Designing a minibinder against an Enterobacteriaceae integrase

Target integrase sequence: MNNPTTGYLPLADEDYKMMAYISSLKGLLKPFKGKGEFELLENNARQVREMMEPLMRQLIQSAKNYPVRQLPLIFTIGPAPSGANFLRWRNQQNNKTGTPAFCHLIGDPKVPRRARDTLLEIERDRIVFNMQMSVLTFIIRQARECQEKMEQVEKLHRGQHPPEEND

Starting binder sequence: MSDESLREYERVIREYEERGYTPFAALFYQGKDSRGRSVYLAMVYFTNKNGLIVARRHFEFYFDDN

Folding the sequences together gives this model.
């Protein structure tokens, strides 16, 4: 049970289901007959990425409580040119990022067990969130590229014979 | 069937908005069921002013294309 005012709020089962909804192999390994199927795939993947925005905000906001507030760590958004947004650590004392930002704290006997357990919980969610963001962003790019290729195939097909209604 | 599900979706959205929550919704086409109906899943997150998710809702829509 998560209390928004007292601790970190991890990804819920429903969040996992939402993020993985269109990225299953079944959803990707189906007949794509034309541009329209790729447009649908792109649109669905973009909608999942948009739905990840409130998830990202919740993870970051709740991570600001204990233990991140007590430690020299920042948990934040790293935007990318692709339109993806990734969850990132930064250590304010050593300027390291990612796992190196906090890994020494896991073995430090001065760090309370609750803080160490919470850091690991956040890191598991960061890994999953960033993996899903990467997959969705790749799907969006591929679907867009395939739409362009299908459009060119359709233009080549029409150019094979002049339109009869024009003549 | 789709009219009742759509009315319920709209009612729930309105209810949460009146309470000051912000909806984030996505609609996913799931293909056709065994009776040939087009099936959609709507997923909605509702957030408070601090950006925290207070509710997660799902709705299924069925459209007869006959």
């Amino acid at each position: 049970m998560n209390n928004p005012t007292t601790g970190y709020l991890p990804l819920a089962d429903e969040d996992y289901k939402m993020m993985a909804y269109i990225s299953s192999l079944k959803g990707l390994l189906k007949p794509f007959k034309g541009k329209g199927e790729f447009e649908l795939l792109e649109n669905n993947a973009r909608q999942v990425r948009e739905m990840m925005e409130p998830l990202m905000r919740q993870l970051i906001q709740s991570a600001k409580n204990y233990p991140v507030r007590q430690l020299p760590l920042i948990f934040t958004i790293g935007p990318a040119p692709s339109g993806a947004n990734f969850l990132r650590w930064r250590n304010q004392q050593n300027n390291k990022t990612g796992t190196p930002a906090f890994c020494h704290l896991i073995g430090d006997p001065k760090v309370p067990r609750r803080a160490r357990d919470t850091l690991l919980e956040i890191e598991r969610d960061r890994i999953v969130f960033n993996m899903q963001m990467s997959v969705l962003t790749f799907i969006i790019r591929q679907a867009r590229e395939c739409q362009e290729k299908m459009e060119q195939v359709e233009k080549l097909h029409r150019g094979q014979h002049p339109p009869e209604e024009n003549d | 069937m789709s009219d009742e599900s759509l009315r319920e979706y709209e009612r729930v959205i309105r209810e949460y908005e009146e309470r000051g929550y912000t909806p984030f919704a996505a609609l996913f086409y799931q293909g056709k069921d065994s009776r040939g109906r087009s099936v959609y899943l709507a997923m909605v997150y509702f957030t408070n002013k601090n950006g925290l998710i207070v509710a997660r809702r799902h709705f299924e829509f069925y459209f007869d294309d006959n």

All structures and outcomes here are computed predictions, not experimental measurements.

1. Problem: The starting binder is the first template, meaning the best design so far. A26F and Y29Q alter its first strand, where Ala26 meets target Gln47 and Met51 and Tyr29 meets target Leu40. R56Y replaces a third-strand arginine that touches target Glu14 and forms a salt bridge with target Asp15. Would discarding this design mean missing a better binder? Solution: No, predicted binding falls sharply, and no reliable complex emerges. Crowding at position 26 or the lost charge pair could be responsible, but the effects cannot be separated.

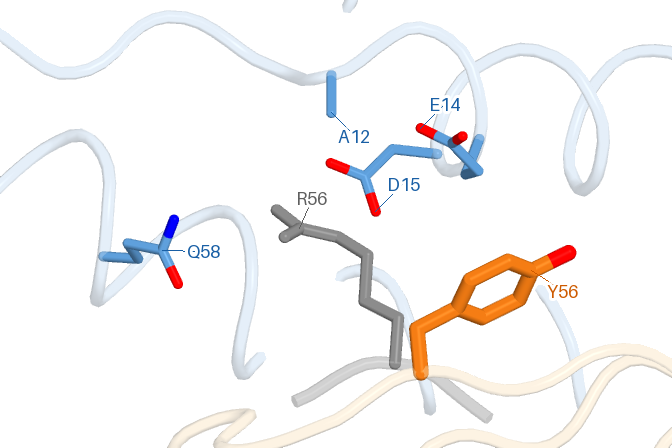
R56Y near target Glu14 and Asp15, with the old side chain gray, the new one orange and target residues blue. Throughout, dashed lines are the polar contacts of just the one model drawn; the description keeps to bonds found in a majority of the models.

2. Problem: Y45W replaces the binder's second-strand Tyr45, which hydrogen bonds to target Asp15 and rests against target Met18, Met51 and Pro54. What is the expected outcome relative to the template? Solution: Binding is likely impaired, and the binder's placement is uncertain. Tryptophan is bulkier and lacks the hydroxyl that probably pairs with the target aspartate.

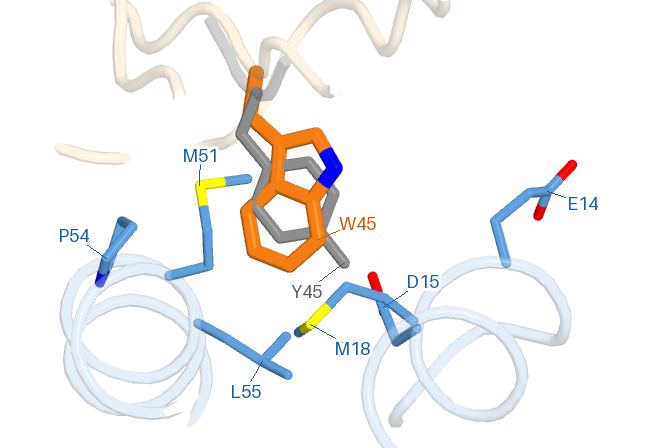
Y45W among target Asp15, Met18, Met51 and Pro54.

3. Problem: F28E replaces the binder's first-strand Phe28, nestled among target Tyr21, Asn44, Gln47 and Val48. Does this weaken or strengthen the grip? Solution: It greatly weakens the predicted grip, leaving no dependable bound structure. Burying a carboxylate in this partly hydrophobic site is probably costly.

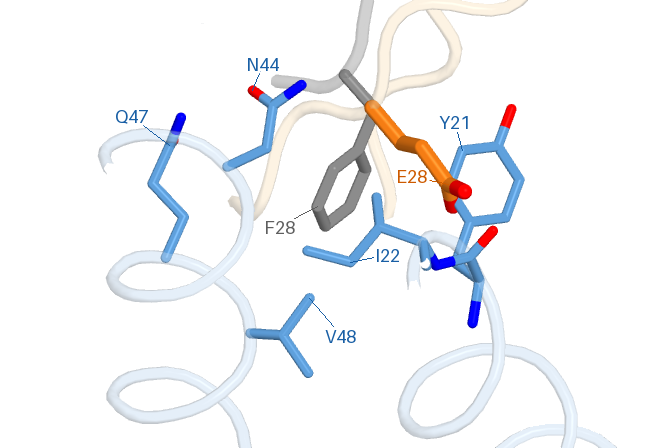
F28E, laid onto the earlier design's pose, beside target Tyr21, Asn44, Gln47 and Val48.

4. Problem: F28D changes that same ring. Q30K replaces the binder's first-strand Gln30, hydrogen bonded to target Tyr21, and L52M replaces a loop leucine touching target Gln58 and Gln61. Would this design bind more weakly than the template, or more strongly? Solution: Far more weakly, the prediction says, and its contacts are unresolved. Aspartate may repeat the difficulty of glutamate at position 28, though the other substitutions could contribute.

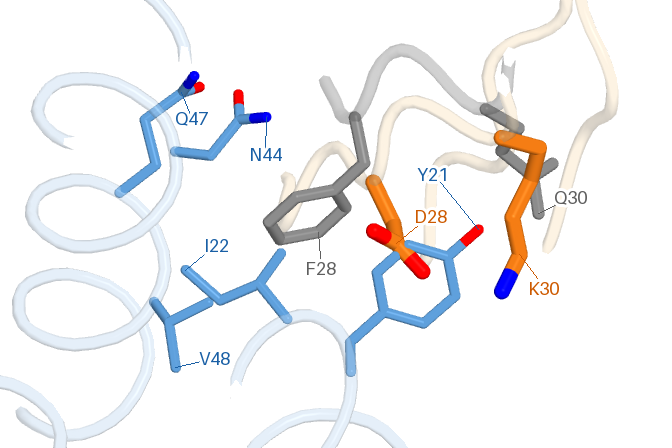
F28D and Q30K, laid onto the earlier design's pose, near target Tyr21, Ile22 and Asn44.

5. Problem: Q30M and Y45I replace the binder residues that hydrogen bond to target Tyr21 and Asp15, respectively. Is binding preserved, improved or reduced? Solution: Predicted binding is reduced, with no clear docking arrangement. Both new side chains are nonpolar, so lost hydrogen bonding is a plausible cause.

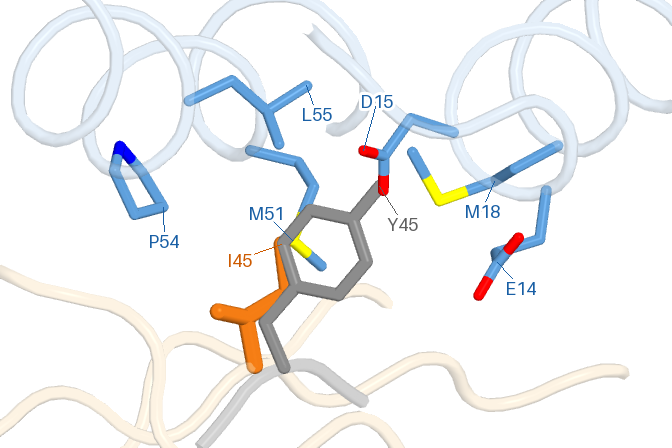
Y45I beside target Asp15, Met18 and Met51.

6. Problem: Y45V alone replaces the binder tyrosine that reaches target Asp15, Met18, Met51 and Pro54. Would dropping it mean overlooking a better binder? Solution: No, binding is expected to decline, and the modelled complex is unreliable. Valine is short and has no hydroxyl. Since larger tryptophan also fares worse, the site seems to favor tyrosine's particular reach and polar tip.

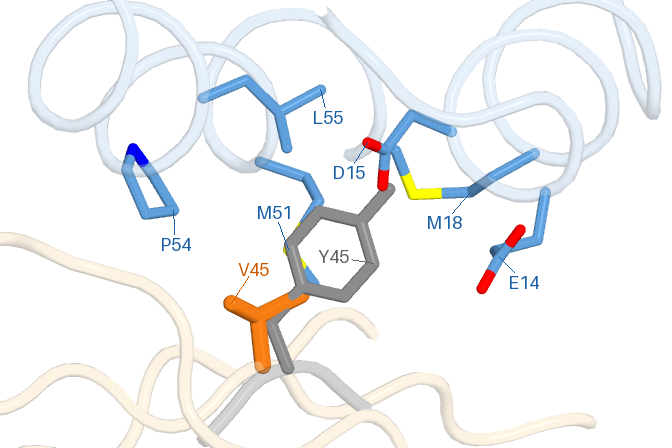
Y45V with target Asp15, Met18, Met51 and Leu55.

7. Problem: A26V enlarges the binder's first-strand Ala26, which lies against target Gln47 and Met51. How is binding expected to compare with the template? Solution: It is likely impaired, and the new contacts cannot be assigned. The strand probably sits too close to the target helix to accept a branched side chain comfortably.

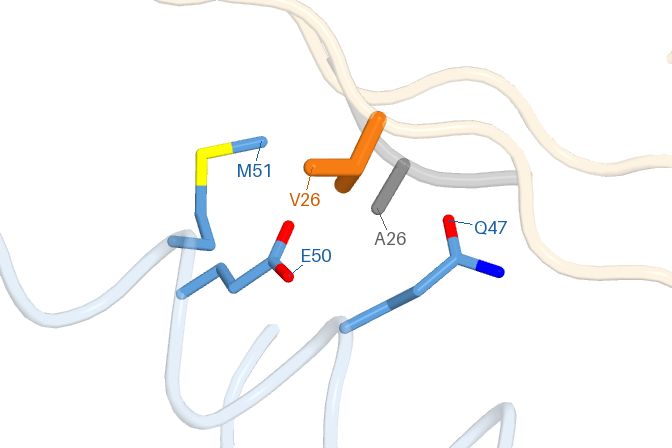
A26V facing target Gln47, Glu50 and Met51.

8. Problem: L52D changes the binder's loop residue Leu52, which leans on target Gln58 and Gln61. Does the grip loosen or tighten? Solution: It loosens in the prediction, and the binder finds no settled position. Short, charged aspartate presumably cannot cover the glutamines' carbon atoms as leucine does.

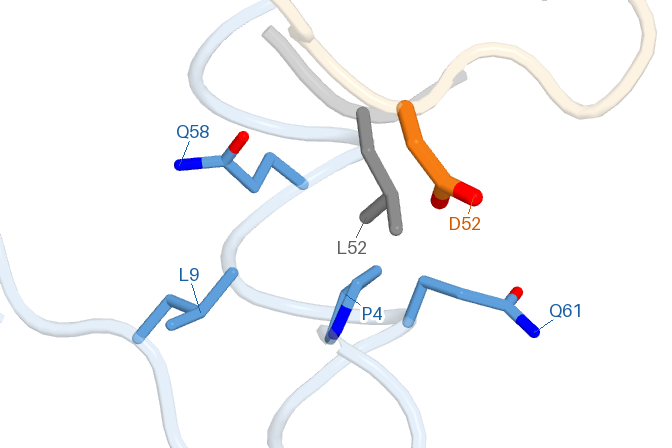
L52D near target Leu9, Gln58 and Gln61.

9. Problem: L27S replaces the binder's first-strand Leu27, whose backbone hydrogen bonds to target Gln47. Would binding be weaker or stronger? Solution: Weaker, as computed, with no trustworthy complex. Serine has the same backbone, so that contact does not explain the result. The longer side chain may help support the strand.

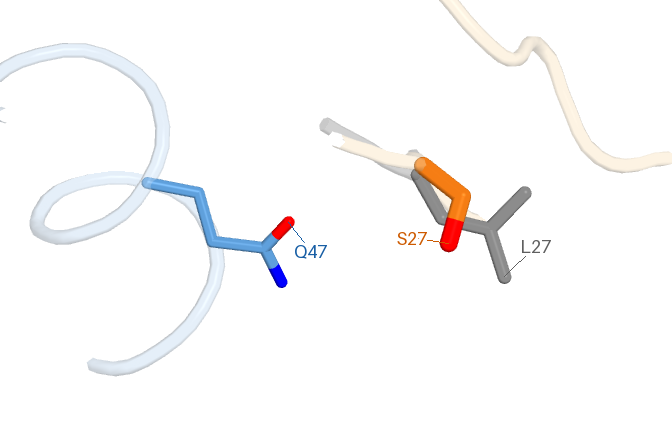
L27S beside target Gln47.

10. Problem: L27N changes the same binder position, while M43W replaces second-strand Met43, which touches target Met18 and Tyr21. I53Q replaces a loop isoleucine that contacts target Leu55 and Gln58 and hydrogen bonds to the latter through its backbone. Is binding preserved, improved or reduced? Solution: It is greatly reduced in the prediction, and the interface is undefined. A shorter residue at 27, excess bulk at 43 or lost hydrophobic contact at 53 could each contribute.

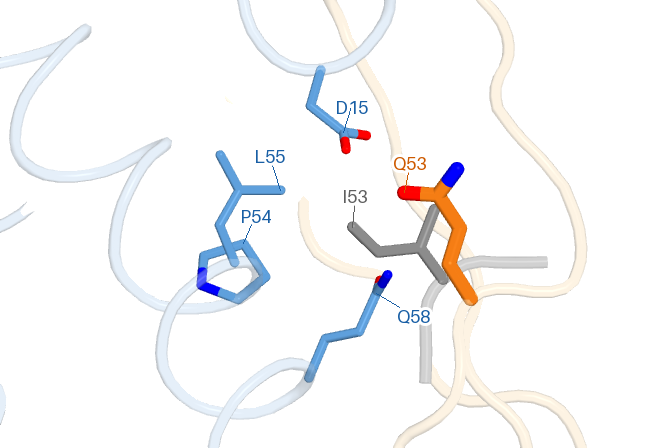
I53Q near target Pro54, Leu55 and Gln58.

11. Problem: L41I replaces the binder's second-strand Leu41, which touches target Tyr21. Would setting it aside mean missing a better binder? Solution: No, predicted binding is about the same. Isoleucine still meets target Tyr21, suggesting that the position of the branch matters little. The starting binder remains the template.

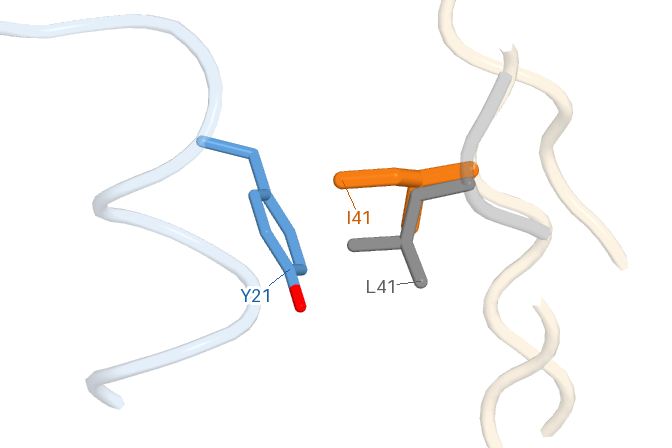
L41I against target Tyr21.

12. Problem: F24Y and L27K alter the binder's first strand, where Phe24 touches target Pro54 and the Leu27 backbone bonds to target Gln47. M43F replaces the methionine lying against target Met18 and Tyr21. What outcome is expected relative to the template? Solution: Binding is likely improved, and this design becomes the template. Each new residue keeps those contacts, although binder Tyr45 loses touch with target Pro54. Phenylalanine may fill the space at 43 more snugly, and lysine keeps a long side chain at 27, but no substitution can be credited alone.

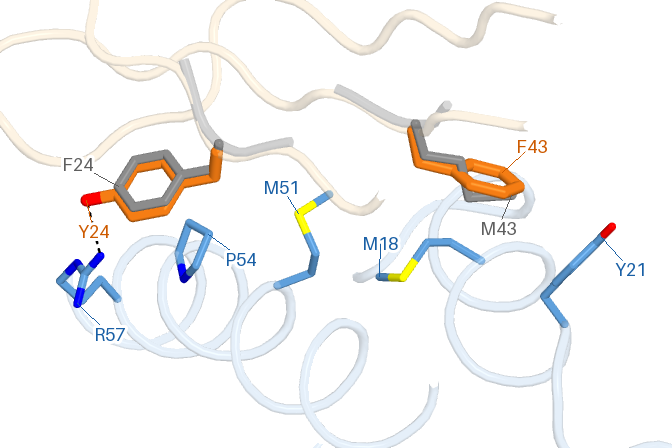
M43F and F24Y with target Met18, Tyr21, Pro54 and Arg57.

13. Problem: F28L replaces binder Phe28, now touching target Tyr21, Ile22, Asn44 and Val48. N50D changes a loop asparagine that only grazes target Gln61. Do they weaken or strengthen the grip? Solution: They strengthen the predicted grip, and both join the template. Binder Leu28 contacts target Asn44, Gln47 and Val48. The backbone of binder Tyr29 gains a hydrogen bond to target Asn44, and binder Tyr45 regains target Pro54. Leucine, hydrophobic unlike the acids tried here, may let the strand settle closer than phenylalanine does, though N50D could also matter.

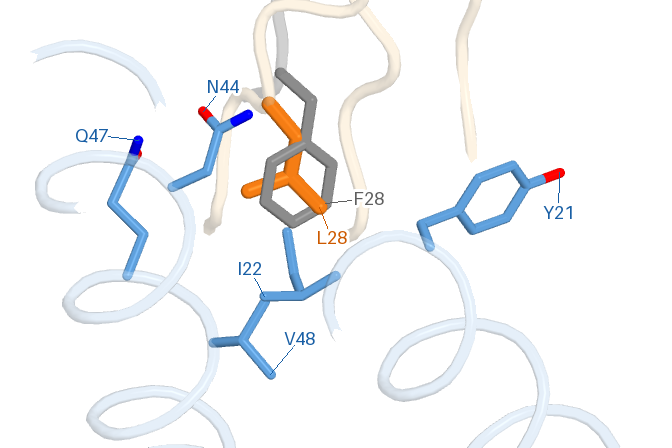
F28L among target Tyr21, Asn44, Gln47 and Val48.

14. Problem: A26F, now on its own, replaces the binder alanine facing target Gln47 and Met51. Would this design bind more weakly or more strongly than the template? Solution: Much more weakly, according to the prediction. Binder Phe26 meets target Glu50 and Met51, and binder Phe43 also reaches that methionine. However, binder Lys27 loses its backbone bond to target Gln47, and binder Ile53 leaves target Leu55. The ring probably wedges the surfaces apart, consistent with the valine result.

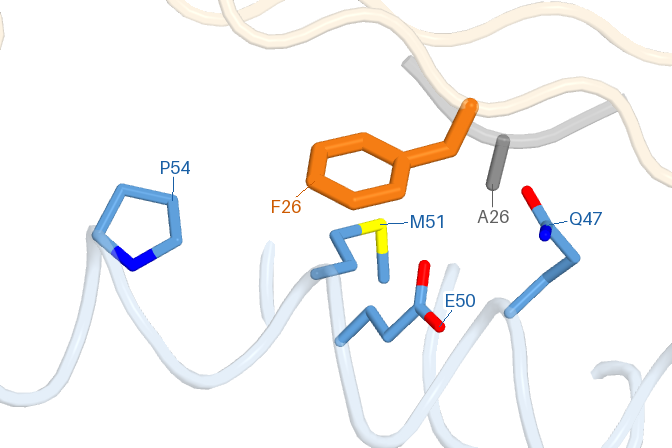
A26F beside target Gln47, Glu50, Met51 and Pro54.

15. Problem: Y29I replaces binder Tyr29, which touches target Leu40 and bonds through its backbone to target Asn44. V44K changes a second-strand valine that just brushes target Met51. Y45I replaces the tyrosine contacting target Asp15, Met18, Met51, Pro54 and Leu55. Is binding preserved, improved or reduced? Solution: Predicted binding is severely reduced, with no convincing bound arrangement. Every earlier design lacking binder Tyr45 also declines, making its loss a likely contributor, although not an isolated one.

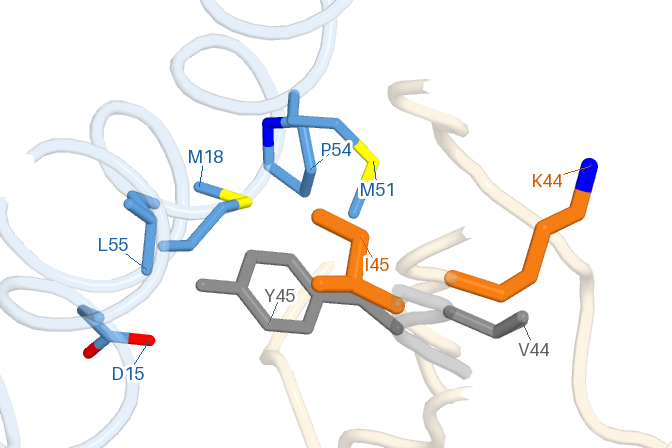
Y45I and V44K, laid onto the earlier design's pose, near target Asp15, Met18 and Met51.

16. Problem: K27T replaces binder Lys27, whose backbone bonds to target Gln47, and T47W replaces a second-strand threonine that hardly reaches target Pro54. Would passing over this pair mean missing a better binder? Solution: No, computed binding drops steeply. Binder Thr27 keeps the backbone bond, Trp47 rests on target Pro54, and binder Tyr24 and Phe43 gain contacts. Yet Tyr24 loses a hydrogen bond to target Arg57, while binder Tyr45 and Leu52 part from target Pro54 and Gln61, respectively. Tryptophan may displace its neighbors, and shortening residue 27 may also hurt.

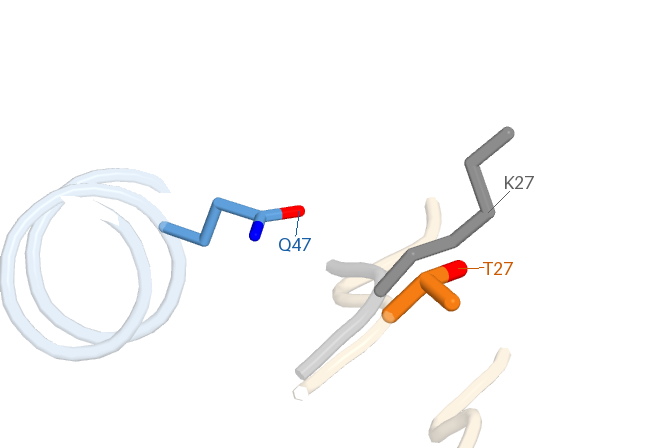
K27T next to target Gln47.

17. Problem: L41Q puts a polar amide in place of binder Leu41, beside target Tyr21. What is the expected effect on binding? Solution: It is likely improved, and the substitution enters the template. Binder Gln41 still touches target Tyr21, binder Leu28 now does too, and binder Gln30 gains a hydrogen bond to that tyrosine's backbone. Binder Tyr45 loses its contact with target Pro54. Glutamine may suit a partly exposed site better than leucine or isoleucine, letting nearby residues settle.

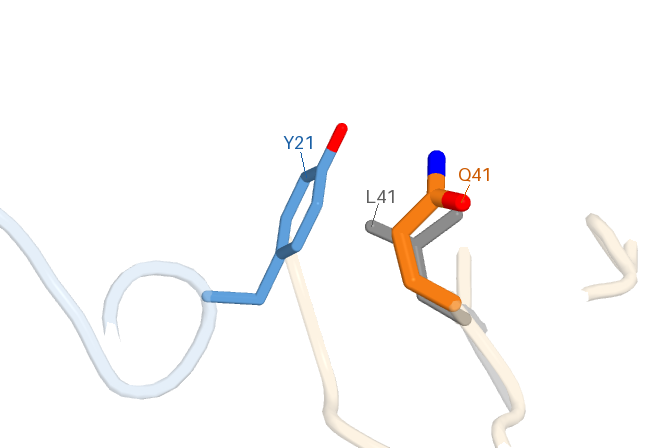
L41Q alongside target Tyr21.

18. Problem: L28F replaces binder Leu28, which contacts target Tyr21, Asn44, Gln47 and Val48. Y29D replaces the tyrosine engaging target Leu40 and Asn44, and R56K replaces the arginine that forms salt bridges with target Glu14 and Asp15. Does the grip weaken or strengthen? Solution: The predicted grip weakens greatly. Binder Phe28 meets target Tyr21, Ile22 and Val48, binder Asp29 makes no lasting contact, and binder Lys56 bridges only to target Asp15. Despite new contacts elsewhere, binder Gln30 loses its hydrogen bond, and binder Ala26 and Leu52 lose some packing. A looser first strand and poorer charge pairing may share the blame.

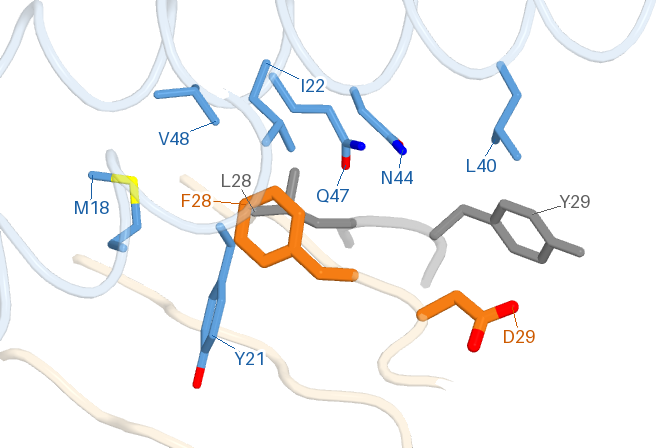
L28F and Y29D near target Tyr21, Leu40, Asn44 and Val48.

The best overall is design 17, which carries F24Y, L27K, F28L, L41Q, M43F and N50D. It is predicted to bind far better than the starting binder, with a confidently modelled interface.

Final binder sequence: MSDESLREYERVIREYEERGYTPYAAKLYQGKDSRGRSVYQAFVYFTNKDGLIVARRHFEFYFDDN

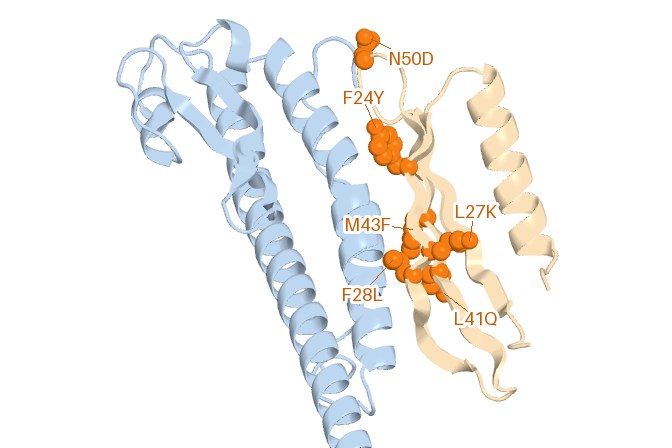
The whole final complex, with the target pale blue, the binder pale orange and side chains that differ from the start as orange spheres.

What does this target want from a binder? The predictions favor a first strand lying close to the helix that carries target Asn44, Gln47 and Met51, secured by backbone hydrogen bonds from binder positions 27 and 29. That arrangement goes with a small alanine at 26, a long side chain at 27, a hydrophobic residue such as leucine at 28, and tyrosine at 29. Around target Tyr21, the best design places glutamines at 30 and 41 and phenylalanine at 43, though the last is never tested alone.

The predictions also favor keeping binder Tyr45, whose ring covers target Met18 and Met51 while it hydrogen bonds to target Asp15. Binder Arg56 complements acidic target Glu14 and Asp15, while binder Tyr24, Leu52 and Ile53 supply aromatic and hydrophobic surface along the target helix from Pro54 to Gln61.

The clearest things to avoid, judging by single substitutions, are added bulk at binder position 26, serine at 27, negative charge at 28 or 52, and replacing Tyr45. Larger side chains that gain contacts while disturbing existing hydrogen bonds tend to accompany weaker predicted binding.